# Design review: a nanobody against a Bradymonadales Rieske domain

The target is a Rieske domain-containing protein from Bradymonadales, and the sequence used here may be just one domain of it.

Target sequence: MAGPVVDAVRFVDVAGVDEVVEGEGKIVFVGARRLALFRDGEDVHCIENRCPHAGGFLGLGRVEGCQVRCPRHDWAFDFTTGDCLSDPRYDVRRYPVRVEGGRVLVGVAE

Starting nanobody (VHH): DVQLQESGGGLVQAGGSLRLSCAASGSLFSFLSTGWWRQAPGKEREFVARILRKGRIDLADSVKGRFTISIDSAENTLALQMNRLKPEDTAVYYCFARGDPRYWGQGTQVTVSS

Co-folded model of the target and the binder:
């Protein structure tokens, strides 16, 4: 029980909300970490940028609805849940997002 | 933790129907998505159908028009209605619930004979 708190989250300002355009991803950085933002109406979602299959950049993938297809091998990921629809062993990590004052803030663990 | 239990599998002739159910120990609406994957012998698991928390439904192309997925909120069960079954639908069907991590049921066998 008395271990480090692995789910402590620090929110970092990464983009203006208007920079995240419906239908395409946006690659952002928290430190050296490359993450991908996607818009779903009024909501903004954040997932790992690196596709777990072969390392393609999900932020550059083709967006259809709530899914993005990795440009390397067209694997499908739902950016609202992190689900991999091509192989359930390879879900991607989601990051918490807040939109405050026209800014997108992404939560990362310390 | 969360336990999922499938039921409703069995043997059916091609063209027939089956209804699979998945009971959950926690509210199905607390998950990001719930749904079904299947695995035929010697093959990888493949996506079948899911419901997202907000109600969006995704179906694999191979089952569109034949399978319907739903949640019975009163019974807290996920259902997969499978119509016009084909031999290639033969597989173990696994219920899943996407929390963090993803939870799986034990699987239920569906066998479709000609």
């Amino acid at each position: 029980m008395a271990g480090p708190v692995v789910d402590a989250v620090r929110f970092v300002d990464v983009a203006g909300v208007d920079e995240v355009v419906e239908g395409e991803g946006k690659i952002v950085f928290v430190g050296a970490r490359r993450l991908a933002l996607f818009r779903d109406g009024e909501d903004v979602h954040c997932i790992e940028n690196r596709c777990p299959h072969a390392g393609g950049f999900l932020g550059l993938g083709r967006v259809e609805g709530c899914q993005v297809r990795c440009p390397r091998h067209d694997w499908a990921f739902d950016f609202t849940t992190g689900d991999c629809l091509s192989d359930p062993r390879y879900d991607v990590r989601r990051y918490p997002v807040r939109v405050e004052g026209g800014r997108v803030l992404v939560g990362v663990a310390e | 933790d969360v336990q999922l239990q499938e039921s409703g599998g069995g043997l059916v002739q091609a063209g027939g129907s089956l209804r699979l159910s998945c009971a959950a120990s926690g509210s199905l609406f607390s998950f990001l998505s719930t749904g079904w994957w299947r695995q035929a012998p010697g093959k990888e698991r493949e996506f079948v159908a899911r419901i997202l928390r907000k109600g969006r439904i995704d179906l694999a192309d191979s089952v569109k028009g034949r399978f319907t997925i739903s949640i019975d909120s009163a019974e807290n069960t996920l259902a997969l209605q499978m119509n016009r079954l084909k031999p290639e639908d033969t597989a173990v069907y696994y219920c899943f619930a996407r929390g963090d991590p993803r939870y799986w049921g034990q699987g239920t066998q569906v066998t479709v004979s000609s």

Residues are numbered sequentially along each chain, not by an antibody scheme. Every structure and outcome here comes from a prediction model, and no binding has been measured.

The starting design sits on the target loop that runs from T80 to D91, an acidic surface with a nonpolar stretch around L85 and P88. The binder's R50 in CDR2 forms salt bridges with target D78 and D83, while R98 and R102 in CDR3 pair with D83 and D91. From CDR1, S33 hydrogen-bonds to target D83, and L32 rests on target T81 and R94. The framework residues W37, F47 and W104 cover the target's L85 to P88 segment. At the edge, binder K54 pairs with target D43 and binder R56 lies against target C66.

Each variant is made from the best design so far, called the incumbent, and is compared with it. All edits are in the binder.

## The CDR residues around target T81 and D83

S33→Y is predicted to diminish binding. The serine in CDR1 offers a small hydroxyl to target D83, and with tyrosine in its place the model finds no reliable pose. Tyrosine also has a hydroxyl, but carries it at the end of a large ring, which may be hard to fit this close to the target loop.

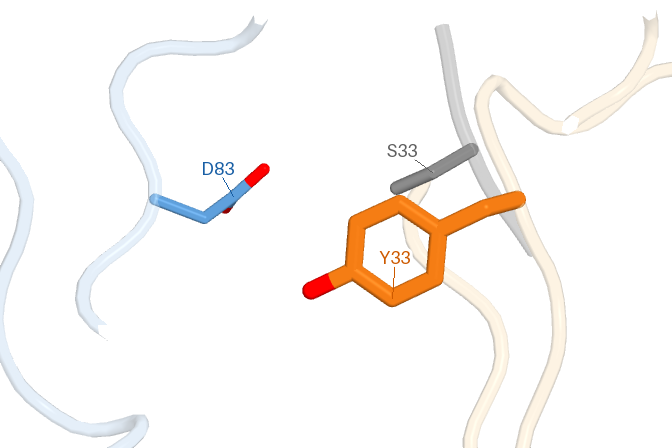
S33→Y beside target D83, with the old side chain in gray, the new one in orange and target residues in blue. Here and below, any dashes link polar atoms that lie close in one sampled model; some don't hold up in repeat predictions, and the text doesn't count them.

L52→Y is expected to give a weaker binder. This CDR2 leucine only grazes target D78, T80 and T81, and the tyrosine variant does not dock convincingly. Light contact need not mean spare room, and a longer, stiffer side chain may crowd these residues.

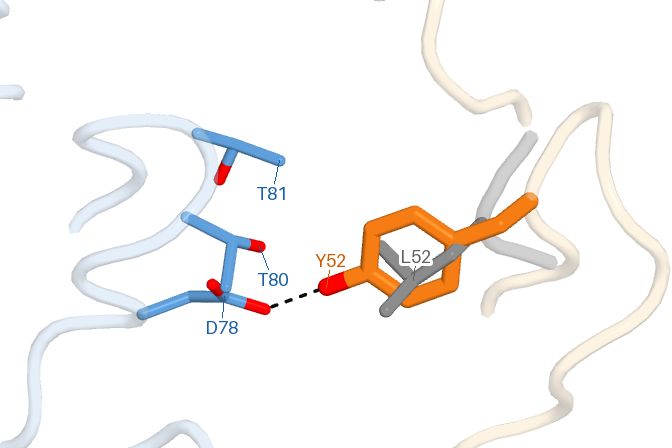
L52→Y with target D78, T80 and T81.

R50→A is predicted to bind far more weakly. The arginine bridges target D78 and D83, hydrogen-bonds to T81 and lies against L85. Alanine has neither the reach nor the charge for this, and no dependable pose remains. A likely reason is that neighbouring target carboxylates lose a shared positive partner.

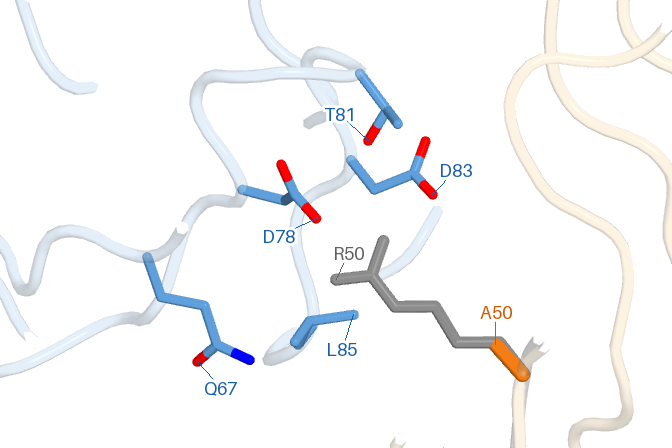
R50→A laid onto the incumbent's pose, with target Q67, D78, T81, D83 and L85.

R98→A is likewise predicted to diminish binding sharply. From CDR3, R98 pairs with target D83 and D91 and donates a hydrogen bond to the backbone of T81. The alanine variant cannot be placed with confidence, which suggests that the nearby binder R102 cannot serve these aspartates alone.

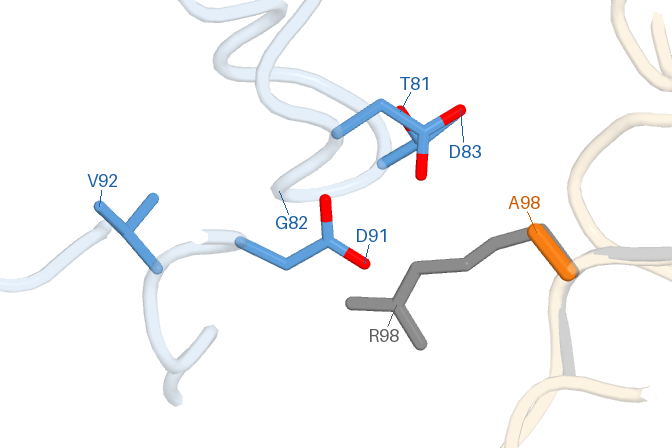
R98→A laid onto the incumbent's pose, with target T81, G82, D83, D91 and V92.

L32→T/S33→D/R98→Q is expected to be a much weaker binder, and its pose is unresolved. The edits shorten the side chain resting on target T81 and R94, put an acid beside target D83 and neutralize a partner of D83 and D91. Losing the charge at 98 is a plausible cause given the alanine result, but this variant cannot separate the effects.

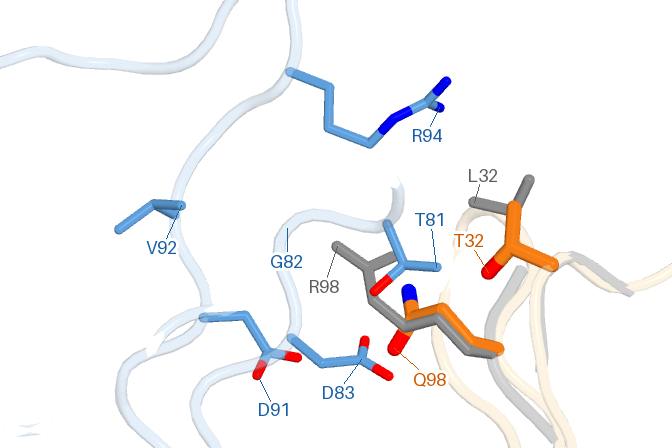
R98→Q and L32→T laid onto the incumbent's pose, with target T81, G82, D83, D91, V92 and R94.

With R50→Y, the design is predicted to bind much more weakly. Tyrosine offers bulk and a hydrogen-bonding group, but cannot replace the salt bridges to target D78 and D83, and the model settles on no clear complex. Since a small and a large neutral residue both lose, charge appears to be what this site needs.

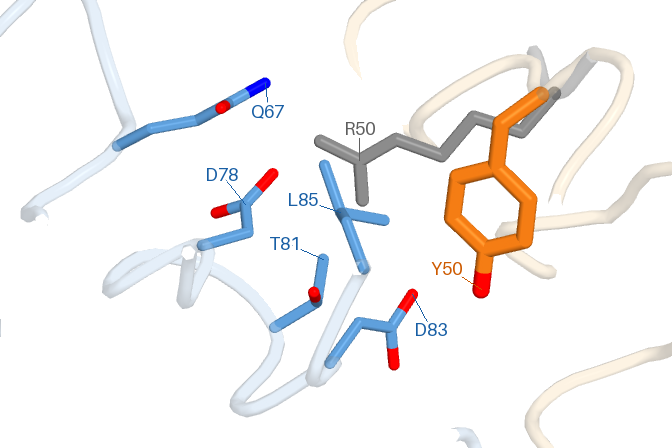
R50→Y laid onto the incumbent's pose, with target Q67, D78, T81, D83 and L85.

R50→K is predicted to boost binding, and this variant becomes the incumbent. Lysine keeps the salt bridges to target D78 and D83 and the hydrogen bond to T81, giving up the contact with L85. Nearby, binder L52 now packs against target T81, and binder R56 hydrogen-bonds to target T80. The compact ammonium group may supply the charge while letting the rest of CDR2 settle closer.

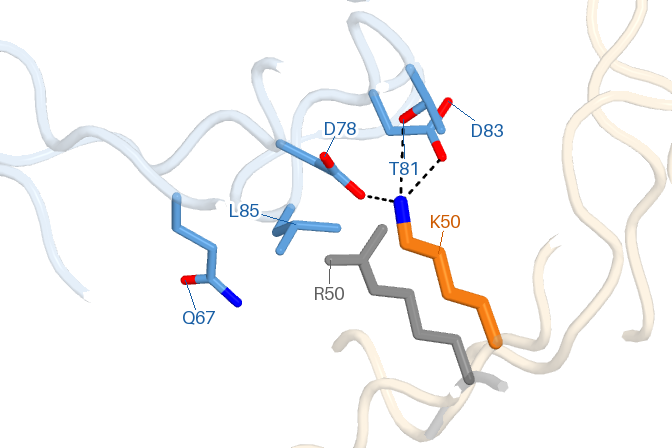
R50→K with target Q67, D78, T81, D83 and L85.

L32→N is expected to make a weaker binder. In the incumbent, this CDR1 leucine leans on target R94, whose side chain has a nonpolar stem. Asparagine is similar in size but polar, and its variant has no trustworthy pose. The position may depend on a greasy contact that an amide cannot provide.

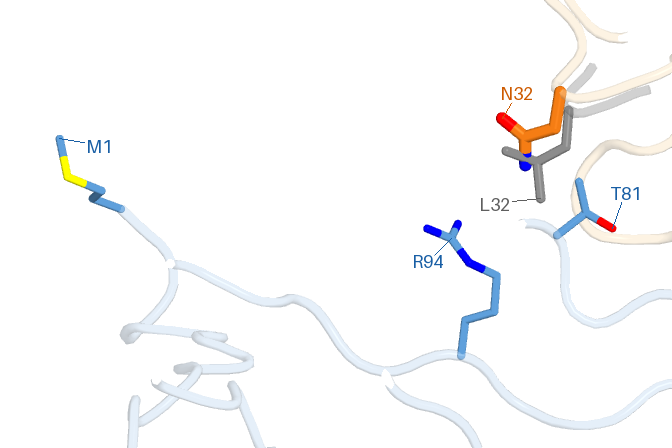
L32→N with target M1, T81 and R94.

R98→E is predicted to bind far more weakly. It replaces the arginine that packs against and pairs with target D83 and D91 by a side chain of their own charge. The model loses the docking arrangement, as would be expected if attraction had turned into repulsion.

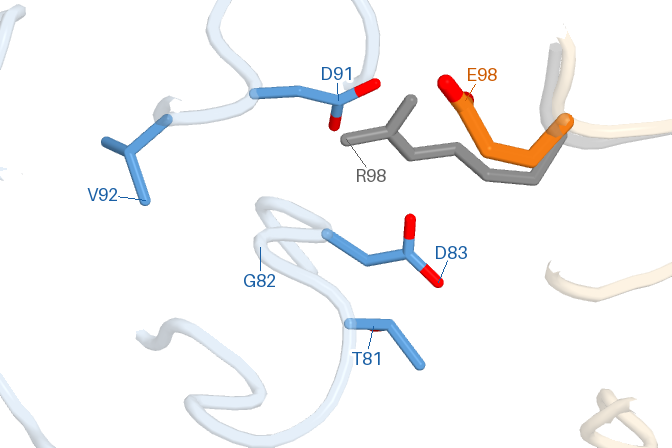
R98→E laid onto the incumbent's pose, with target T81, G82, D83, D91 and V92.

L32→Y is predicted to diminish binding greatly. An aromatic ring could in principle stack on target R94, where the leucine sits, but no credible complex emerges. Taken with the asparagine result, this suggests that the position prefers a nonpolar side chain of moderate size.

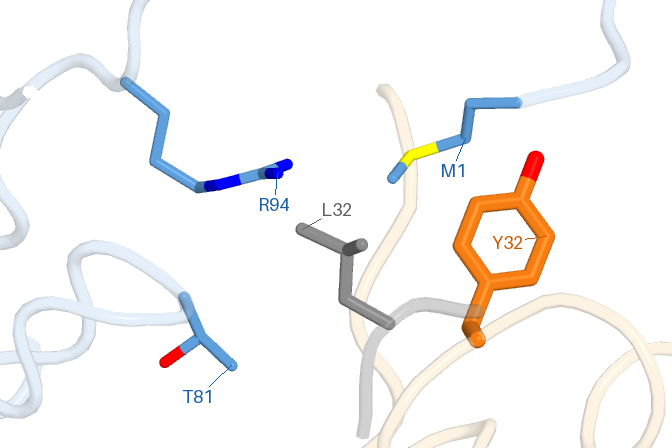
L32→Y laid onto the incumbent's pose, with target M1, T81 and R94.

## The CDR2 edge near target D78

R56→T is predicted to leave binding about the same, so the incumbent stays. The arginine touches target C66, pairs with D78 and hydrogen-bonds to T80, whereas threonine only brushes Q67, D78 and L85.

The pose shifts as well. Binder W37 comes off target L85, S86 and D87, while binder F47 reaches P88, and K50 gains packing on D83 and a hydrogen bond to the C84 backbone. These gains may offset the losses. Unlike the charges at 50 and 98, this one appears dispensable.

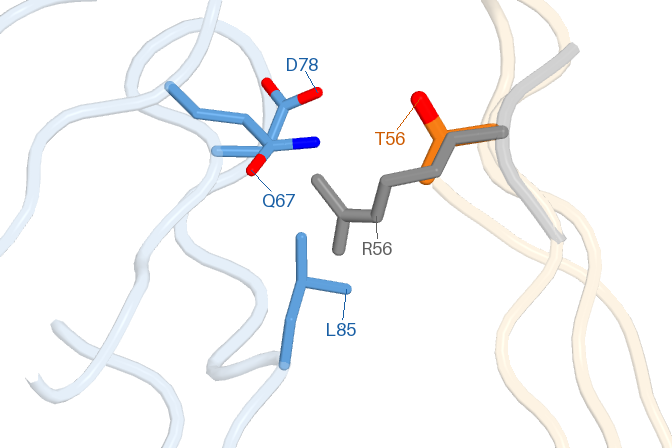
R56→T with target Q67, D78 and L85, the old binder laid onto the new pose.

D58→G is expected to be a weaker binder. It removes a CDR2 acid that sits near target D78, which might seem helpful, and the glycine makes no lasting contact. Binder R56 also switches its salt bridge from target D78 to D40. These contacts do not clearly explain the loss, though glycine may make this stretch of the binder too flexible.

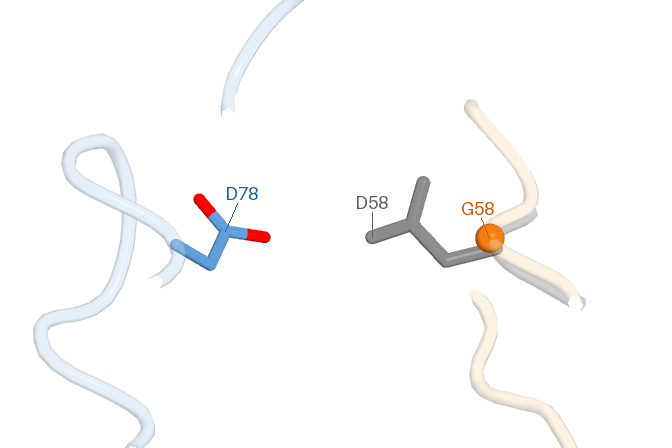
D58→G beside target D78.

## CDR1 and CDR3 at target D83

S33→R is predicted to diminish binding severely. Swapping the serine's hydrogen bond for a possible salt bridge to target D83 looks attractive, yet the variant has no well-defined pose. D83 already pairs with binder K50, R98 and R102, so another long cation may find neither room nor unmet charge.

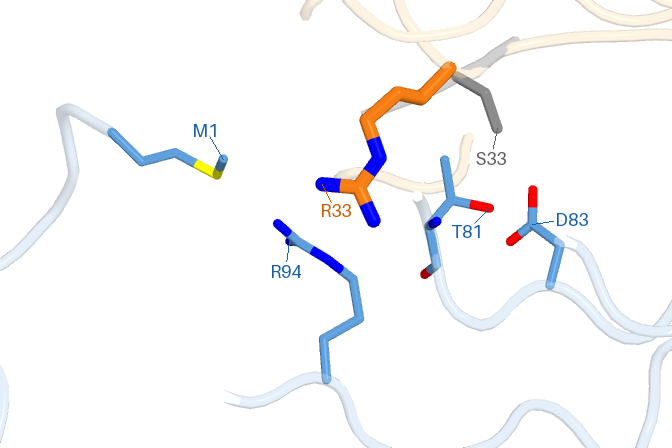
S33→R laid onto the incumbent's pose, with target M1, T81, D83 and R94.

S33→D, made alone on this incumbent, is predicted to bind much more weakly. A hydroxyl that bonds to target D83 becomes a carboxylate, and the model cannot position the binder reliably. Repulsion from D83 is a reasonable inference in these surroundings, though such a penalty depends on the neighbouring side chains and the exact pose.

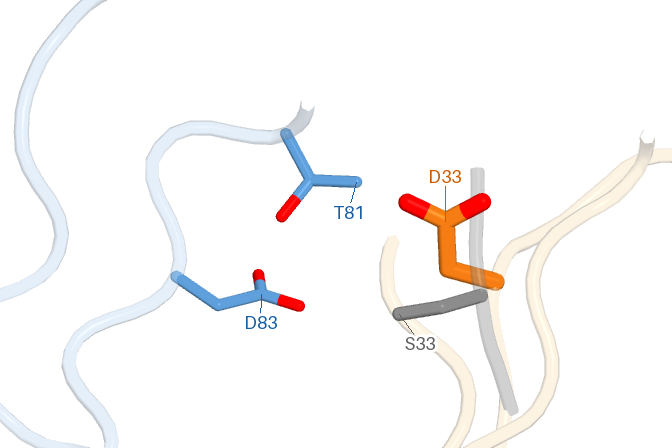
S33→D laid onto the incumbent's pose, with target T81 and D83.

R98→K is expected to be a stronger binder and takes over as the incumbent, which now has lysine at both 50 and 98. K98 retains the salt bridges to target D83 and D91 and still packs on D83. It loses the arginine's packing on D91 and its hydrogen bond to the T81 backbone, so the contacts alone do not account for the gain. As at position 50, a slimmer cation may fit better between the aspartates.

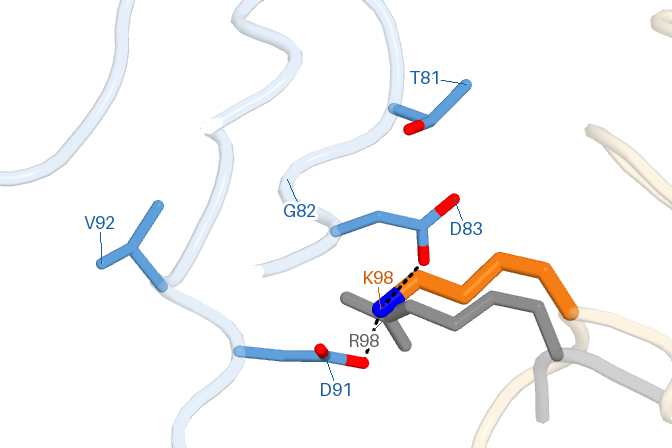
R98→K with target T81, G82, D83, D91 and V92.

S33→H is predicted to bind more weakly. Histidine preserves the hydrogen bond to target D83 and adds packing against T81 and D83, but binder K98 stops packing on D83. The ring may be competing with the lysine for space, so that its extra contact comes at a neighbour's expense.

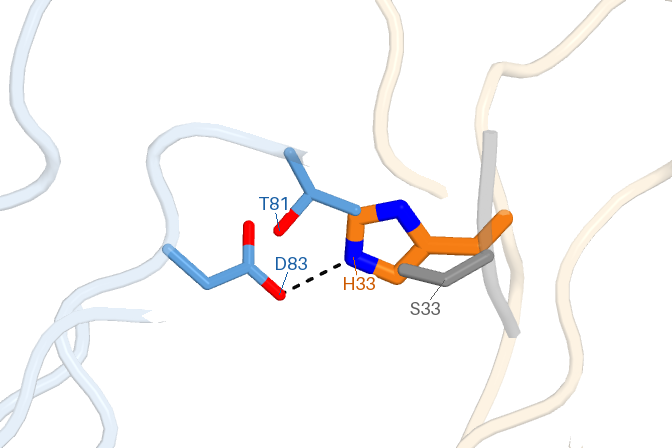
S33→H with target T81 and D83.

## The periphery and the T81 to P88 loop

F29→R/D58→V/G99→L is predicted to boost binding, and all three edits pass into the new incumbent. Positions 29 in CDR1 and 99 in CDR3 have no stable contact with the target before or after. At 58, the acid near target D78 gives way to a valine that just reaches L85.

The binder shifts on the loop. Its W37 leaves target L85 and D87 for R89, its F47 moves from L85 to P88, and K50 now packs on D83. Valine may remove a repulsion without the flexibility of glycine, and the edits together make the binder more positive against an acidic surface. None is tested alone, so the credit belongs to the set.

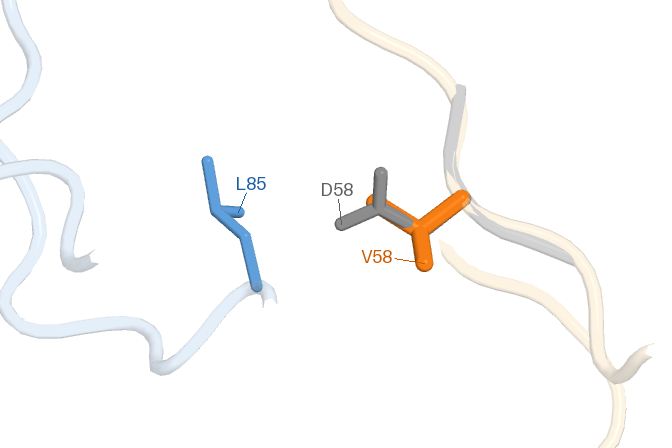
D58→V beside target L85, the old binder laid onto the new pose.

S33→D, made on this new background, is predicted to bind more tightly and is carried forward. The aspartate gives up the serine's hydrogen bond to target D83 and instead bonds to and packs against T81, although it lies near the like charges of D78 and D83. The pose moves again: binder W37 returns to target L85 and D87, and F47 to L85. The W37 contact with R89, the F47 contact with P88 and the packing of K50 on D83 are lost.

The same edit carried a large predicted penalty before K98, R29, V58 and L99 were present. Removing binder D58 may have made room for a negative charge here, or K98 may have changed the local fit, but the variants do not show which change matters. An edit rejected on one background can be worth retesting on another.

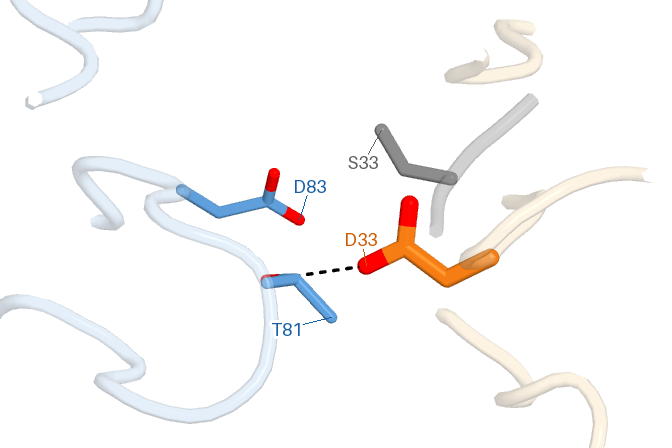
S33→D with target T81 and D83.

D33→Y is expected to be a far weaker binder. Tyrosine removes the like-charge pairing, packs on target T81 and D83, and hydrogen-bonds to D83 in place of T81. Elsewhere, binder R56 regains a salt bridge to target D78, but L32 loses target R94, K50 no longer packs on D78, and K54 loses its salt bridge to D43. The ring seems to secure its own contacts by disturbing others, in line with every large residue tried at 33.

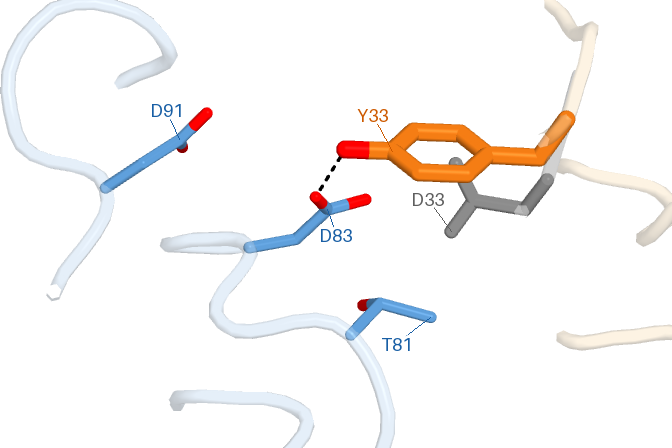
D33→Y with target T81, D83 and D91.

## The interface as a whole

The best design overall carries F29→R/S33→D/R50→K/D58→V/R98→K/G99→L. It is predicted to bind far more tightly than the starting nanobody, although the model is only moderately confident of its interface.

Final sequence: DVQLQESGGGLVQAGGSLRLSCAASGSLRSFLDTGWWRQAPGKEREFVAKILRKGRIVLADSVKGRFTISIDSAENTLALQMNRLKPEDTAVYYCFAKLDPRYWGQGTQVTVSS

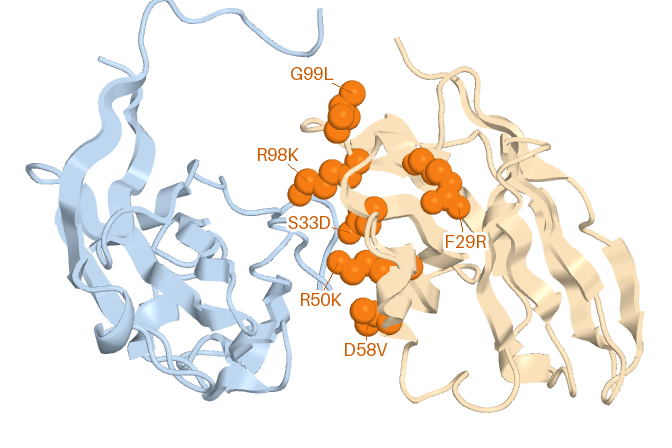
The final complex, with the target in pale blue, the binder in pale orange and the side chains that differ from the start as orange spheres.

The predictions favor a binder that meets the target's D78, D83 and D91 with well-placed positive charges. Binder positions 50 and 98 carry this role, and lysine is preferred to arginine at both. In the final model K50 bridges D78 and D83, K98 bridges D83 and D91, and each hydrogen-bonds to T81, with binder R102 in support. Farther out, binder K54, R56 and D100 pair with target D43, D40 and R94, respectively. Of these only R56 is tested, and an earlier incumbent tolerates its replacement.

Around the charges, the predictions favor leucine at binder positions 32 and 52, against target R94 and T81. Position 33 suits a small polar side chain: serine, or aspartate once the other final edits are present. Valine at 58 is supported only together with R29 and L99. The framework aromatics W37, F47 and W104 cover target C84 to P88, though no variant tests them directly.

The changes to avoid, on these predictions, are loss or reversal of charge at 50 or 98, bulky side chains at 33, tyrosine at 32 or 52, asparagine at 32 and glycine at 58.